Designing a minibinder against a DUF2141 domain-containing protein

The starting design was a 63-residue minibinder with three helices and a short tail. It rested its first and third helices against the loops of a DUF2141 domain-containing protein from Alteromonadales, and its tail reached the target's strands.

Target sequence: MSKSSLLAVSLLFASMWVNSPTFAADIKLEITEVNAQQSKIYVQLFNGEDNYLNGNALTATYIQAKVGLNIVSFNDVPAGEYAVRFFQDENNNGTLDTNLFGLPSEGYGFSNNAKPNYGPVVYQDAAFTITEDSSTQINHTQIIY

Starting binder sequence: MSEEEIKELKEEAKRLYKMGFPEQAEEMEKTIEEKGGLSEEELEKFIKKTRKLMKEQFGDWYQ

The predicted pose of the binder on its target:
Amino acid sequence: MSKSSLLAVSLLFASMWVNSPTFAADIKLEITEVNAQQSKIYVQLFNGEDNYLNGNALTATYIQAKVGLNIVSFNDVPAGEYAVRFFQDENNNGTLDTNLFGLPSEGYGFSNNAKPNYGPVVYQDAAFTITEDSSTQINHTQIIY
Amino acid sequence: MSEEEIKELKEEAKRLYKMGFPEQAEEMEKTIEEKGGLSEEELEKFIKKTRKLMKEQFGDWYQ
């Protein structure tokens, strides 16, 4: 058999090696004190302040909620600065329900356990950094009801 | 405005305070205490401001 098979394998490895310096980390968002039962928690991951302010999520996902600790993972996230926001969709309608006064009637939260303080949660309070040397980055937050 | 409605508004102001909007909540509580309630115009103003804050907070999820 010819040497052409070895050459093709070498080219694939060289291509993979050129891309290695951009290996990313996993993000593990730990949401504590969830008190809902049969519902979804919707989560948005933002890369950078402009995307956060404009609602332009890098990715979005959901999990089935369970009482207590809930874990949401984002895998292979490139080095950079990120923020997360989430809400529990208790009636599965895809939007954050509100009372007649316009206040949320469902659970919600942000990365870094950020809370509103004299206004909406600003990106700087929710922001965290992924570095090239990062393994799994664990972000702790408690759901707000 | 009835006593039940005033009680409900005070509870919503407490919720707004606990959500981290103390200046908005304190303004609402002060108006209620000074006037014994809110006029329709004052209520609409507070709801409109609240909705603006929540839209900034939650983006497309809020509606």
């Amino acid at each position: 058999m010819s040497k052409s098979s070895l050459l093709a394998v070498s080219l694939l490895f060289a291509s993979m090696w050129v891309n290695s310096p951009t290996f990313a980390a996993d993000i593990k968002l730990e949401i504590t004190e969830v008190n809902a039962q049969q519902s979804k928690i919707y989560v948005q991951l933002f890369n950078g302040e402009d995307n956060y302010l404009n609602g332009n999520a890098l990715t979005a996902t959901y999990i089935q909620a369970k009482v207590g600790l809930n874990i949401v993972s984002f895998n292979d996230v490139p080095a950079g600065e990120y923020a997360v926001r989430f809400f529990q969709d208790e009636n599965n309608n895809g939007t954050l329900d509100t009372n007649l006064f316009g206040l949320p009637s469902e659970g919600y939260g942000f990365s870094n356990n950020a809370k509103p303080n004299y206004g909406p949660v600003v990106y700087q309070d929710a922001a965290f950094t992924i570095t090239e040397d990062s393994s799994t980055q664990i972000n702790h937050t408690q759901i707000i009801y | 405005m009835s006593e039940e409605e005033i009680k409900e508004l005070k509870e919503e102001a407490k919720r707004l305070y606990k959500m981290g909007f103390p200046e908005q909540a304190e303004e609402m509580e002060k108006t209620i205490e000074e006037k014994g309630g809110l006029s329709e115009e004052e209520l609409e103003k507070f709801i409109k401001k609240t909705r603006k804050l929540m839209k900034e907070q939650f983006g497309d999820w809020y509606q």

The binder's L9, L43 and I47 gathered around target F101, while F21 and P22 met the target loop from P116 to P120. Binder F58 lay against target L96, P104, Y108 and F110, and W61 in the tail reached target Q44, R85 and F87. All structures and binding effects here were computed, and none has been tested by experiment. Each candidate carried replacements in the best binder so far, the incumbent, and was compared with it.

The first candidate changed E to N at position 12 and Q to M at position 57. Computed binding went up, and it became the incumbent. N12 preserved the hydrogen bond to target N99. M57 gave up glutamine's hydrogen bonds but added target P116 to its contacts with F110, P120 and V121. Methionine plausibly suited that nonpolar patch, although the two replacements were not separated.

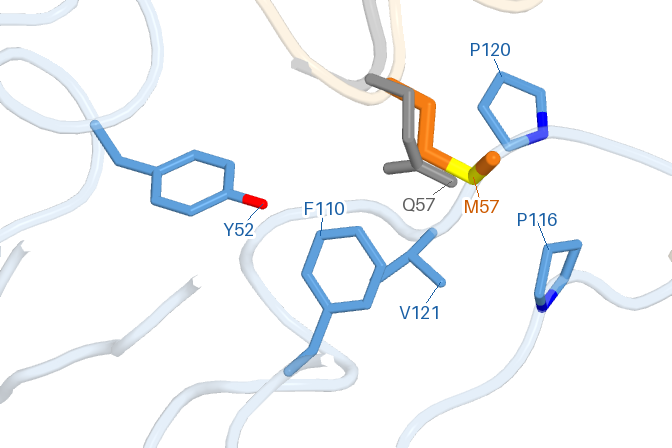
Q to M at position 57 near target F110, P116, P120 and V121, with the old side chain gray, the new one orange and target residues blue. These views use one predicted model apiece and draw its polar contacts as dashes; the text counts only contacts that most of the models share.

Next came F to L at position 21 with E to K at position 56. The pair was predicted to destabilize the complex. F21 had spanned target P116, G119 and P120, whereas leucine reached only G119, and K56 lost a marginal contact with P120. Aromatic rings stack well against prolines, which may explain the cost.

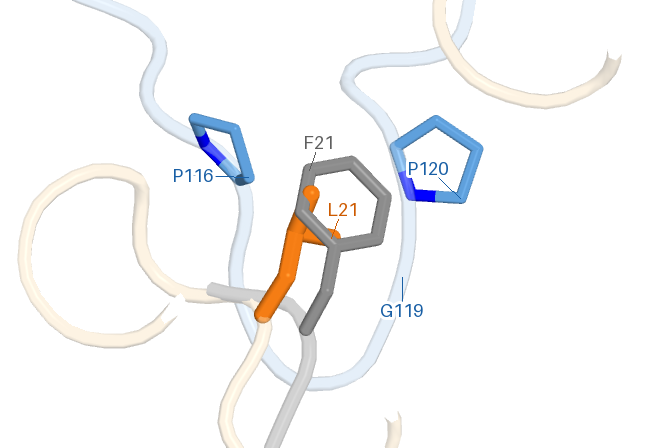
F to L at position 21, with target P116, G119 and P120.

Replacing M with Q at position 54 and F with Q at position 58 was computed to be highly unfavorable. Both original residues had leaned on target P104, within a largely hydrophobic surface that polar amides would probably cover poorly. The candidate could not be placed reliably on the target, so its contacts were unknown.

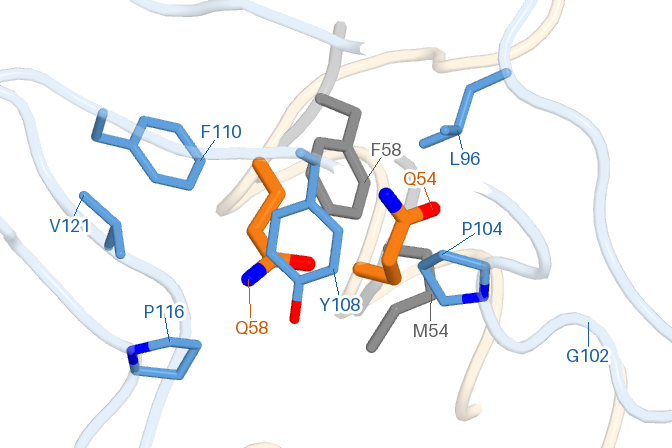
Q replacing M54 and F58, laid onto the earlier pose near target L96, P104, Y108 and F110.

With D to F at position 60, computed binding stayed about level, and the incumbent was kept. Aspartate had only grazed target G55, and phenylalanine found no lasting partner. A hydrophobic ring evidently offered little without a surface to cover.

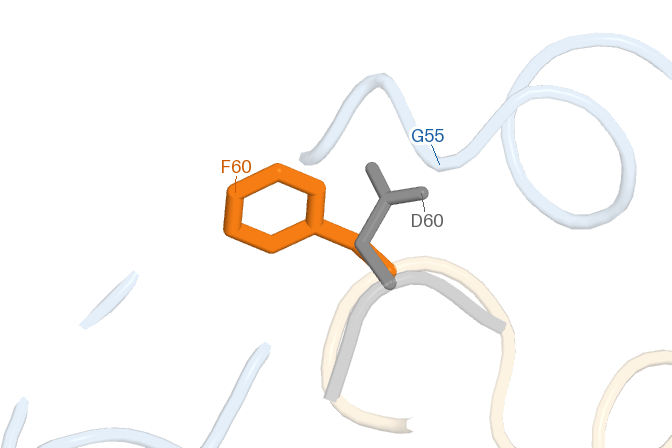
D to F at position 60, beside target G55.

Another candidate combined R to V at position 15 with I to L at position 47, and was expected to reduce affinity. L47 still met target F101, and V15 still met L103. Valine, however, could not supply arginine's hydrogen bond to the backbone of target P104, a likely source of the loss.

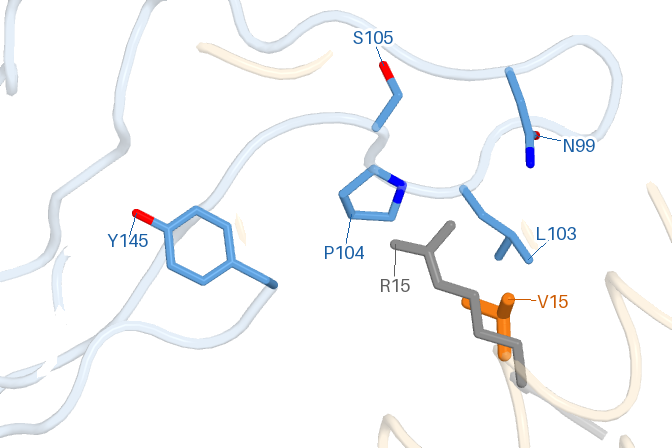
R to V at position 15, near target L103 and P104.

When E to Q at position 56 accompanied F to R at position 58, computed binding fell sharply, and no dependable pose emerged. E56 had been peripheral, so suspicion fell on putting a charge where the phenyl ring had nestled among target L96, P104, Y108 and F110.

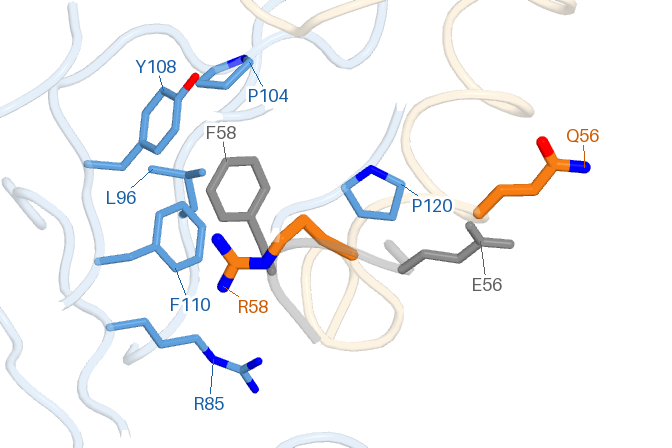
E to Q at position 56 and F to R at position 58, with target L96, P104, Y108, F110 and P120.

L to M at position 43, together with M to K at position 57, was computed to be unfavorable. Position 43 stayed against target F101, but K57 only brushed F110 and V121 and lost both prolines. Lysine's charged tip seemed ill suited to that patch, and new contacts from binder L16 and W61 did not compensate.

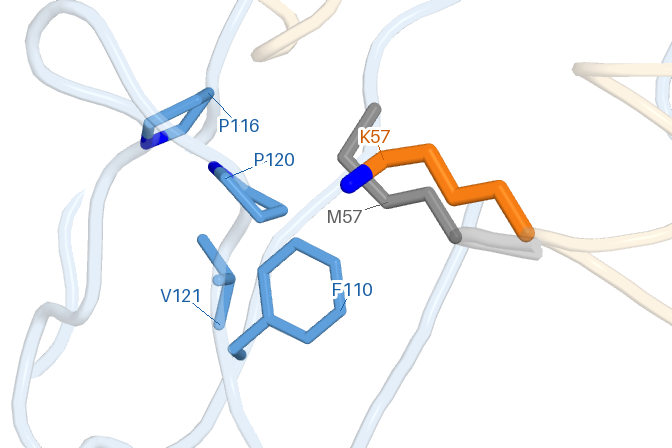
M to K at position 57, with target F110, P116, P120 and V121.

Changing L to I at position 16 and E to D at position 56 was predicted to destabilize the complex. Isoleucine actually sat more firmly against target L103, while aspartate lost only a faint contact with P120. The contacts did not explain this result.

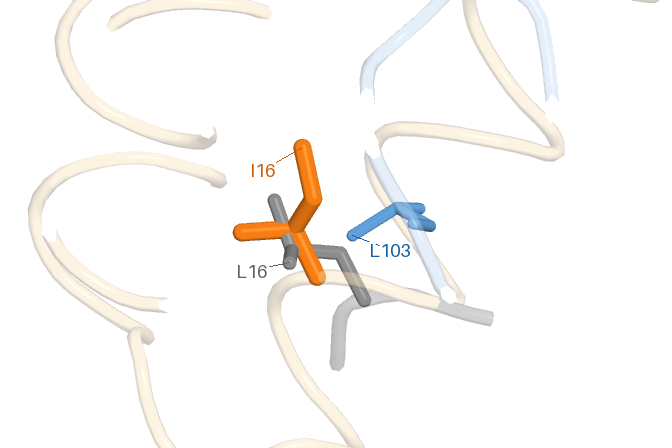
L to I at position 16, beside target L103.

The following candidate changed L to V at position 9 and F to V at position 58. It was expected to reduce affinity greatly and had no trustworthy pose. L9 had rested on target F101, and F58 on the patch around Y108. Valine kept both positions nonpolar but smaller, suggesting that hydrophobicity without enough reach was insufficient.

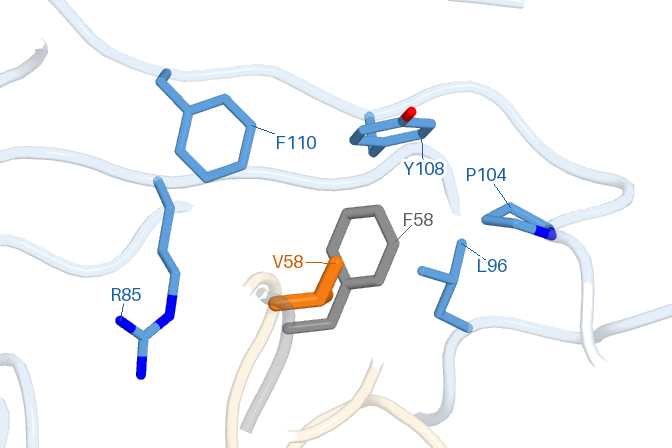
F to V at position 58, with target L96, P104, Y108 and F110.

E to S at position 56 with W to Y at position 61 was predicted to stabilize the complex, and both were carried forward. S56 remained peripheral. Y61 kept the main-chain hydrogen bond with target L96, added packing against that residue and hydrogen-bonded to the backbone of F86. Binder D60 also gained a hydrogen bond to target Q44. The smaller ring may have let the tail settle better, though serine could have contributed.

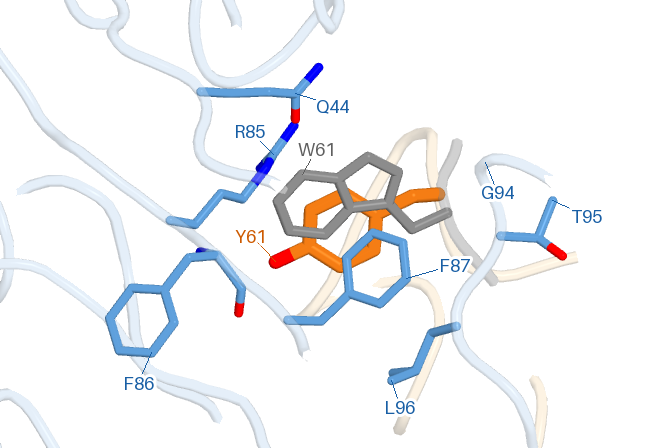
W to Y at position 61, among target Q44, R85, F86, F87 and L96.

Computed binding dropped steeply with G to R at position 20 and P to E at position 22. R20 reached target P116 and N117 but lost the backbone hydrogen bond with G119, and E22 traded packing on Y118 for a hydrogen bond. Binder M28, F46 and T50 all lost contact with target F101. Glycine and proline may have been shaping the turn that positioned the helices.

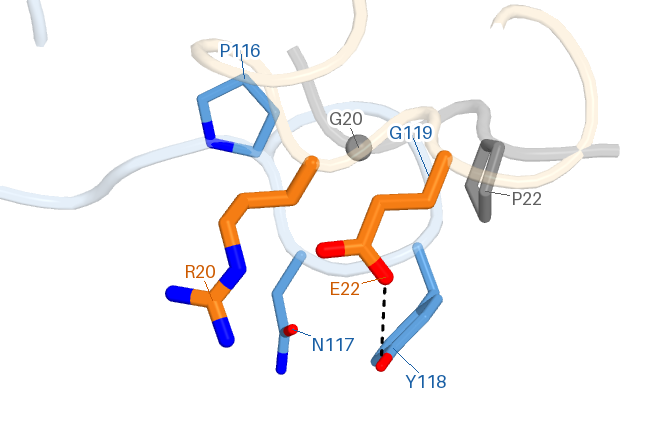
G to R at position 20 and P to E at position 22, along target P116 to G119.

A candidate with G to D at position 59 and Y to I at position 61 was computed to be unfavorable. D59 lay faintly against target L53, where glycine had grazed R85. I61 retained target F87 and the backbone bond with L96 but shed tyrosine's other contacts, and packing around target F101 thinned. This pair alone could not show which replacement was responsible.

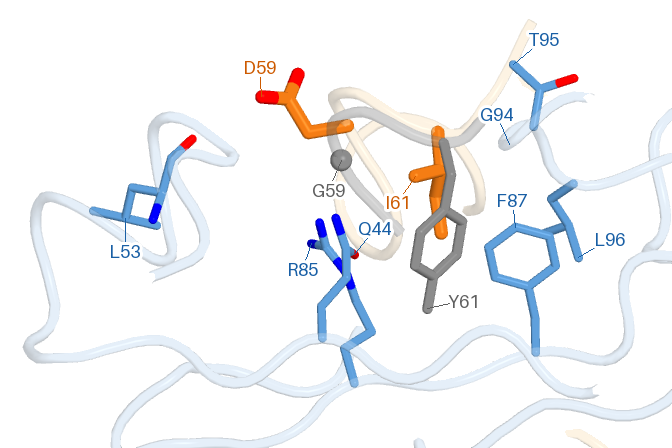
G to D at position 59 and Y to I at position 61, with target L53, R85, F87 and L96.

T to V at position 50 plus M to Y at position 57 was predicted to destabilize the complex severely. V50 lost target F101 while gaining G102. Y57 formed hydrogen bonds with target R85 and V121 but packed only against P120, and neighboring binder F58 lost target F110. The rigid ring perhaps fitted less well than flexible methionine.

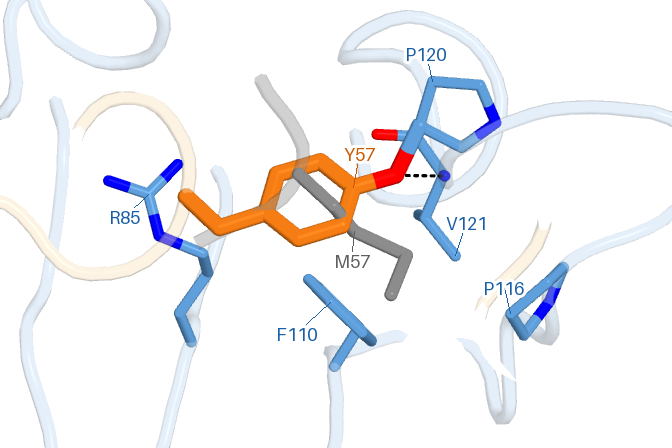
M to Y at position 57, with target R85, F110, P116, P120 and V121.

Y to I at position 61 was then tried alone. Computed binding went up, giving a new incumbent. Isoleucine dropped the contacts with target Q44, R85 and F86 but held F87 and L96, including the backbone bond, while binder F58 gained a backbone hydrogen bond to target R85. A compact hydrophobic residue apparently sufficed. This also implicated D59 in the earlier loss, perhaps because the tail needed glycine's flexibility.

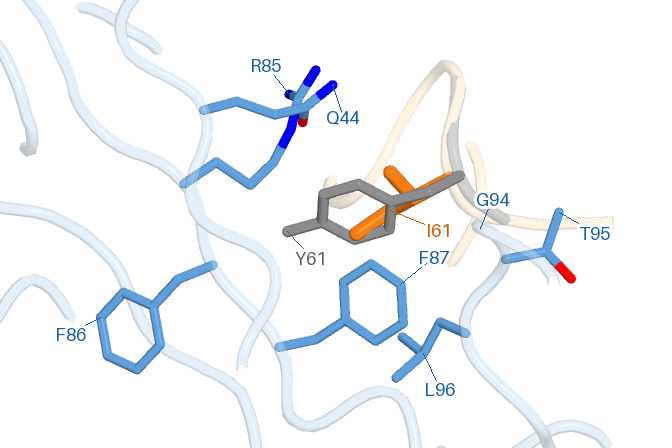
Y to I at position 61, with target Q44, R85, F86, F87 and L96.

L to M at position 16 and F to R at position 21 were expected to reduce affinity substantially. Neither new residue held a steady target contact. The ring's packing on target P116, G119 and P120 vanished, and binder G20 and P22 let go of target Y118. As with leucine, removing the aromatic ring seemed to loosen this edge.

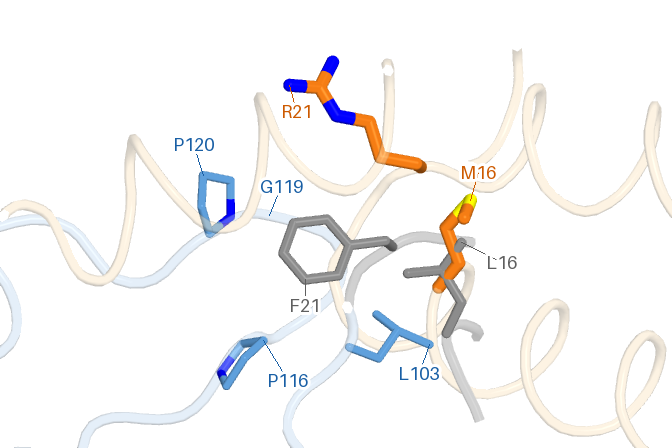
L to M at position 16 and F to R at position 21, with target L103, P116, G119 and P120.

With G to S at position 20 and Y to V at position 62, computed binding went down markedly. The backbone bond from position 20 moved from target Y118 to G119. V62 lost tyrosine's hydrogen bond to the backbone of target G102 and only skimmed L96 and T98. The whole binder shifted, pulling N12 away from target N99, F101 and L103. Either replacement could have loosened an anchor.

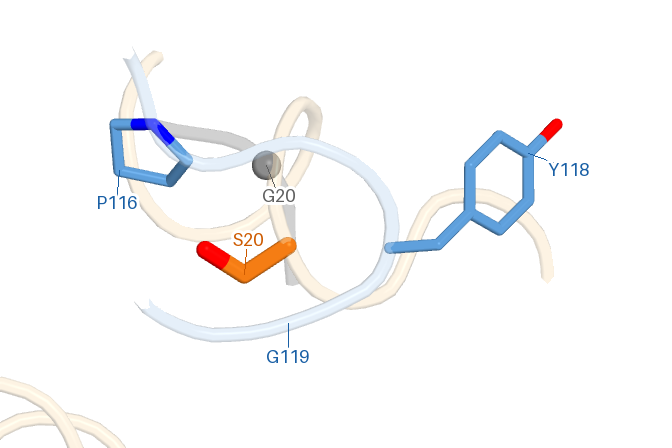
G to S at position 20, with target P116, Y118 and G119.

The best design overall carried N12, S56, M57 and I61. Its modeled interface was confident, and its computed binding was far above that of the starting design.

Final binder sequence: MSEEEIKELKENAKRLYKMGFPEQAEEMEKTIEEKGGLSEEELEKFIKKTRKLMKSMFGDIYQ

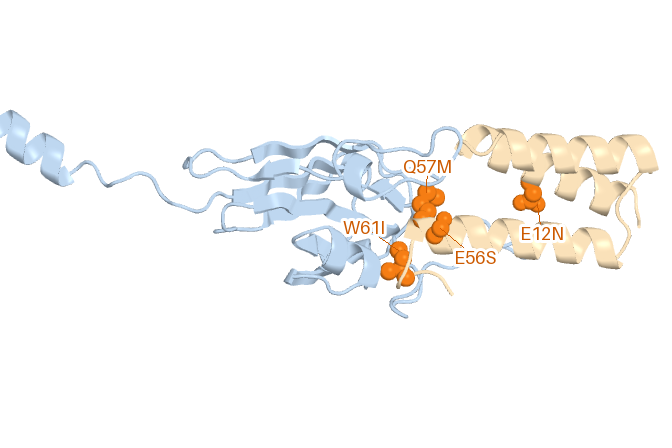
The final complex, with the target pale blue, the binder pale orange and side chains that differ from the start as orange spheres.

For this target, the predictions favored well-fitted hydrophobic cover, edged with hydrogen bonds. Binder L9, M28, L43, F46, I47 and T50 surrounded target F101, while N12 and R15 bonded to target N99 and the P104 backbone. The models preferred a large aromatic at binder position 58 against target L96, P104, Y108 and F110, flexible nonpolar methionine at 57, and an aromatic at 21 against the proline-rich loop. In the tail, they favored compact isoleucine at 61 against target F87 and L96, with Y62 reaching the G102 backbone.

The predictions argued against shrinking F21 or F58, putting charge at binder positions 21, 57 or 58, and replacing G20, P22 or G59. Most of that evidence came from paired replacements, so it was firmest where different pairs pointed the same way, as at position 58.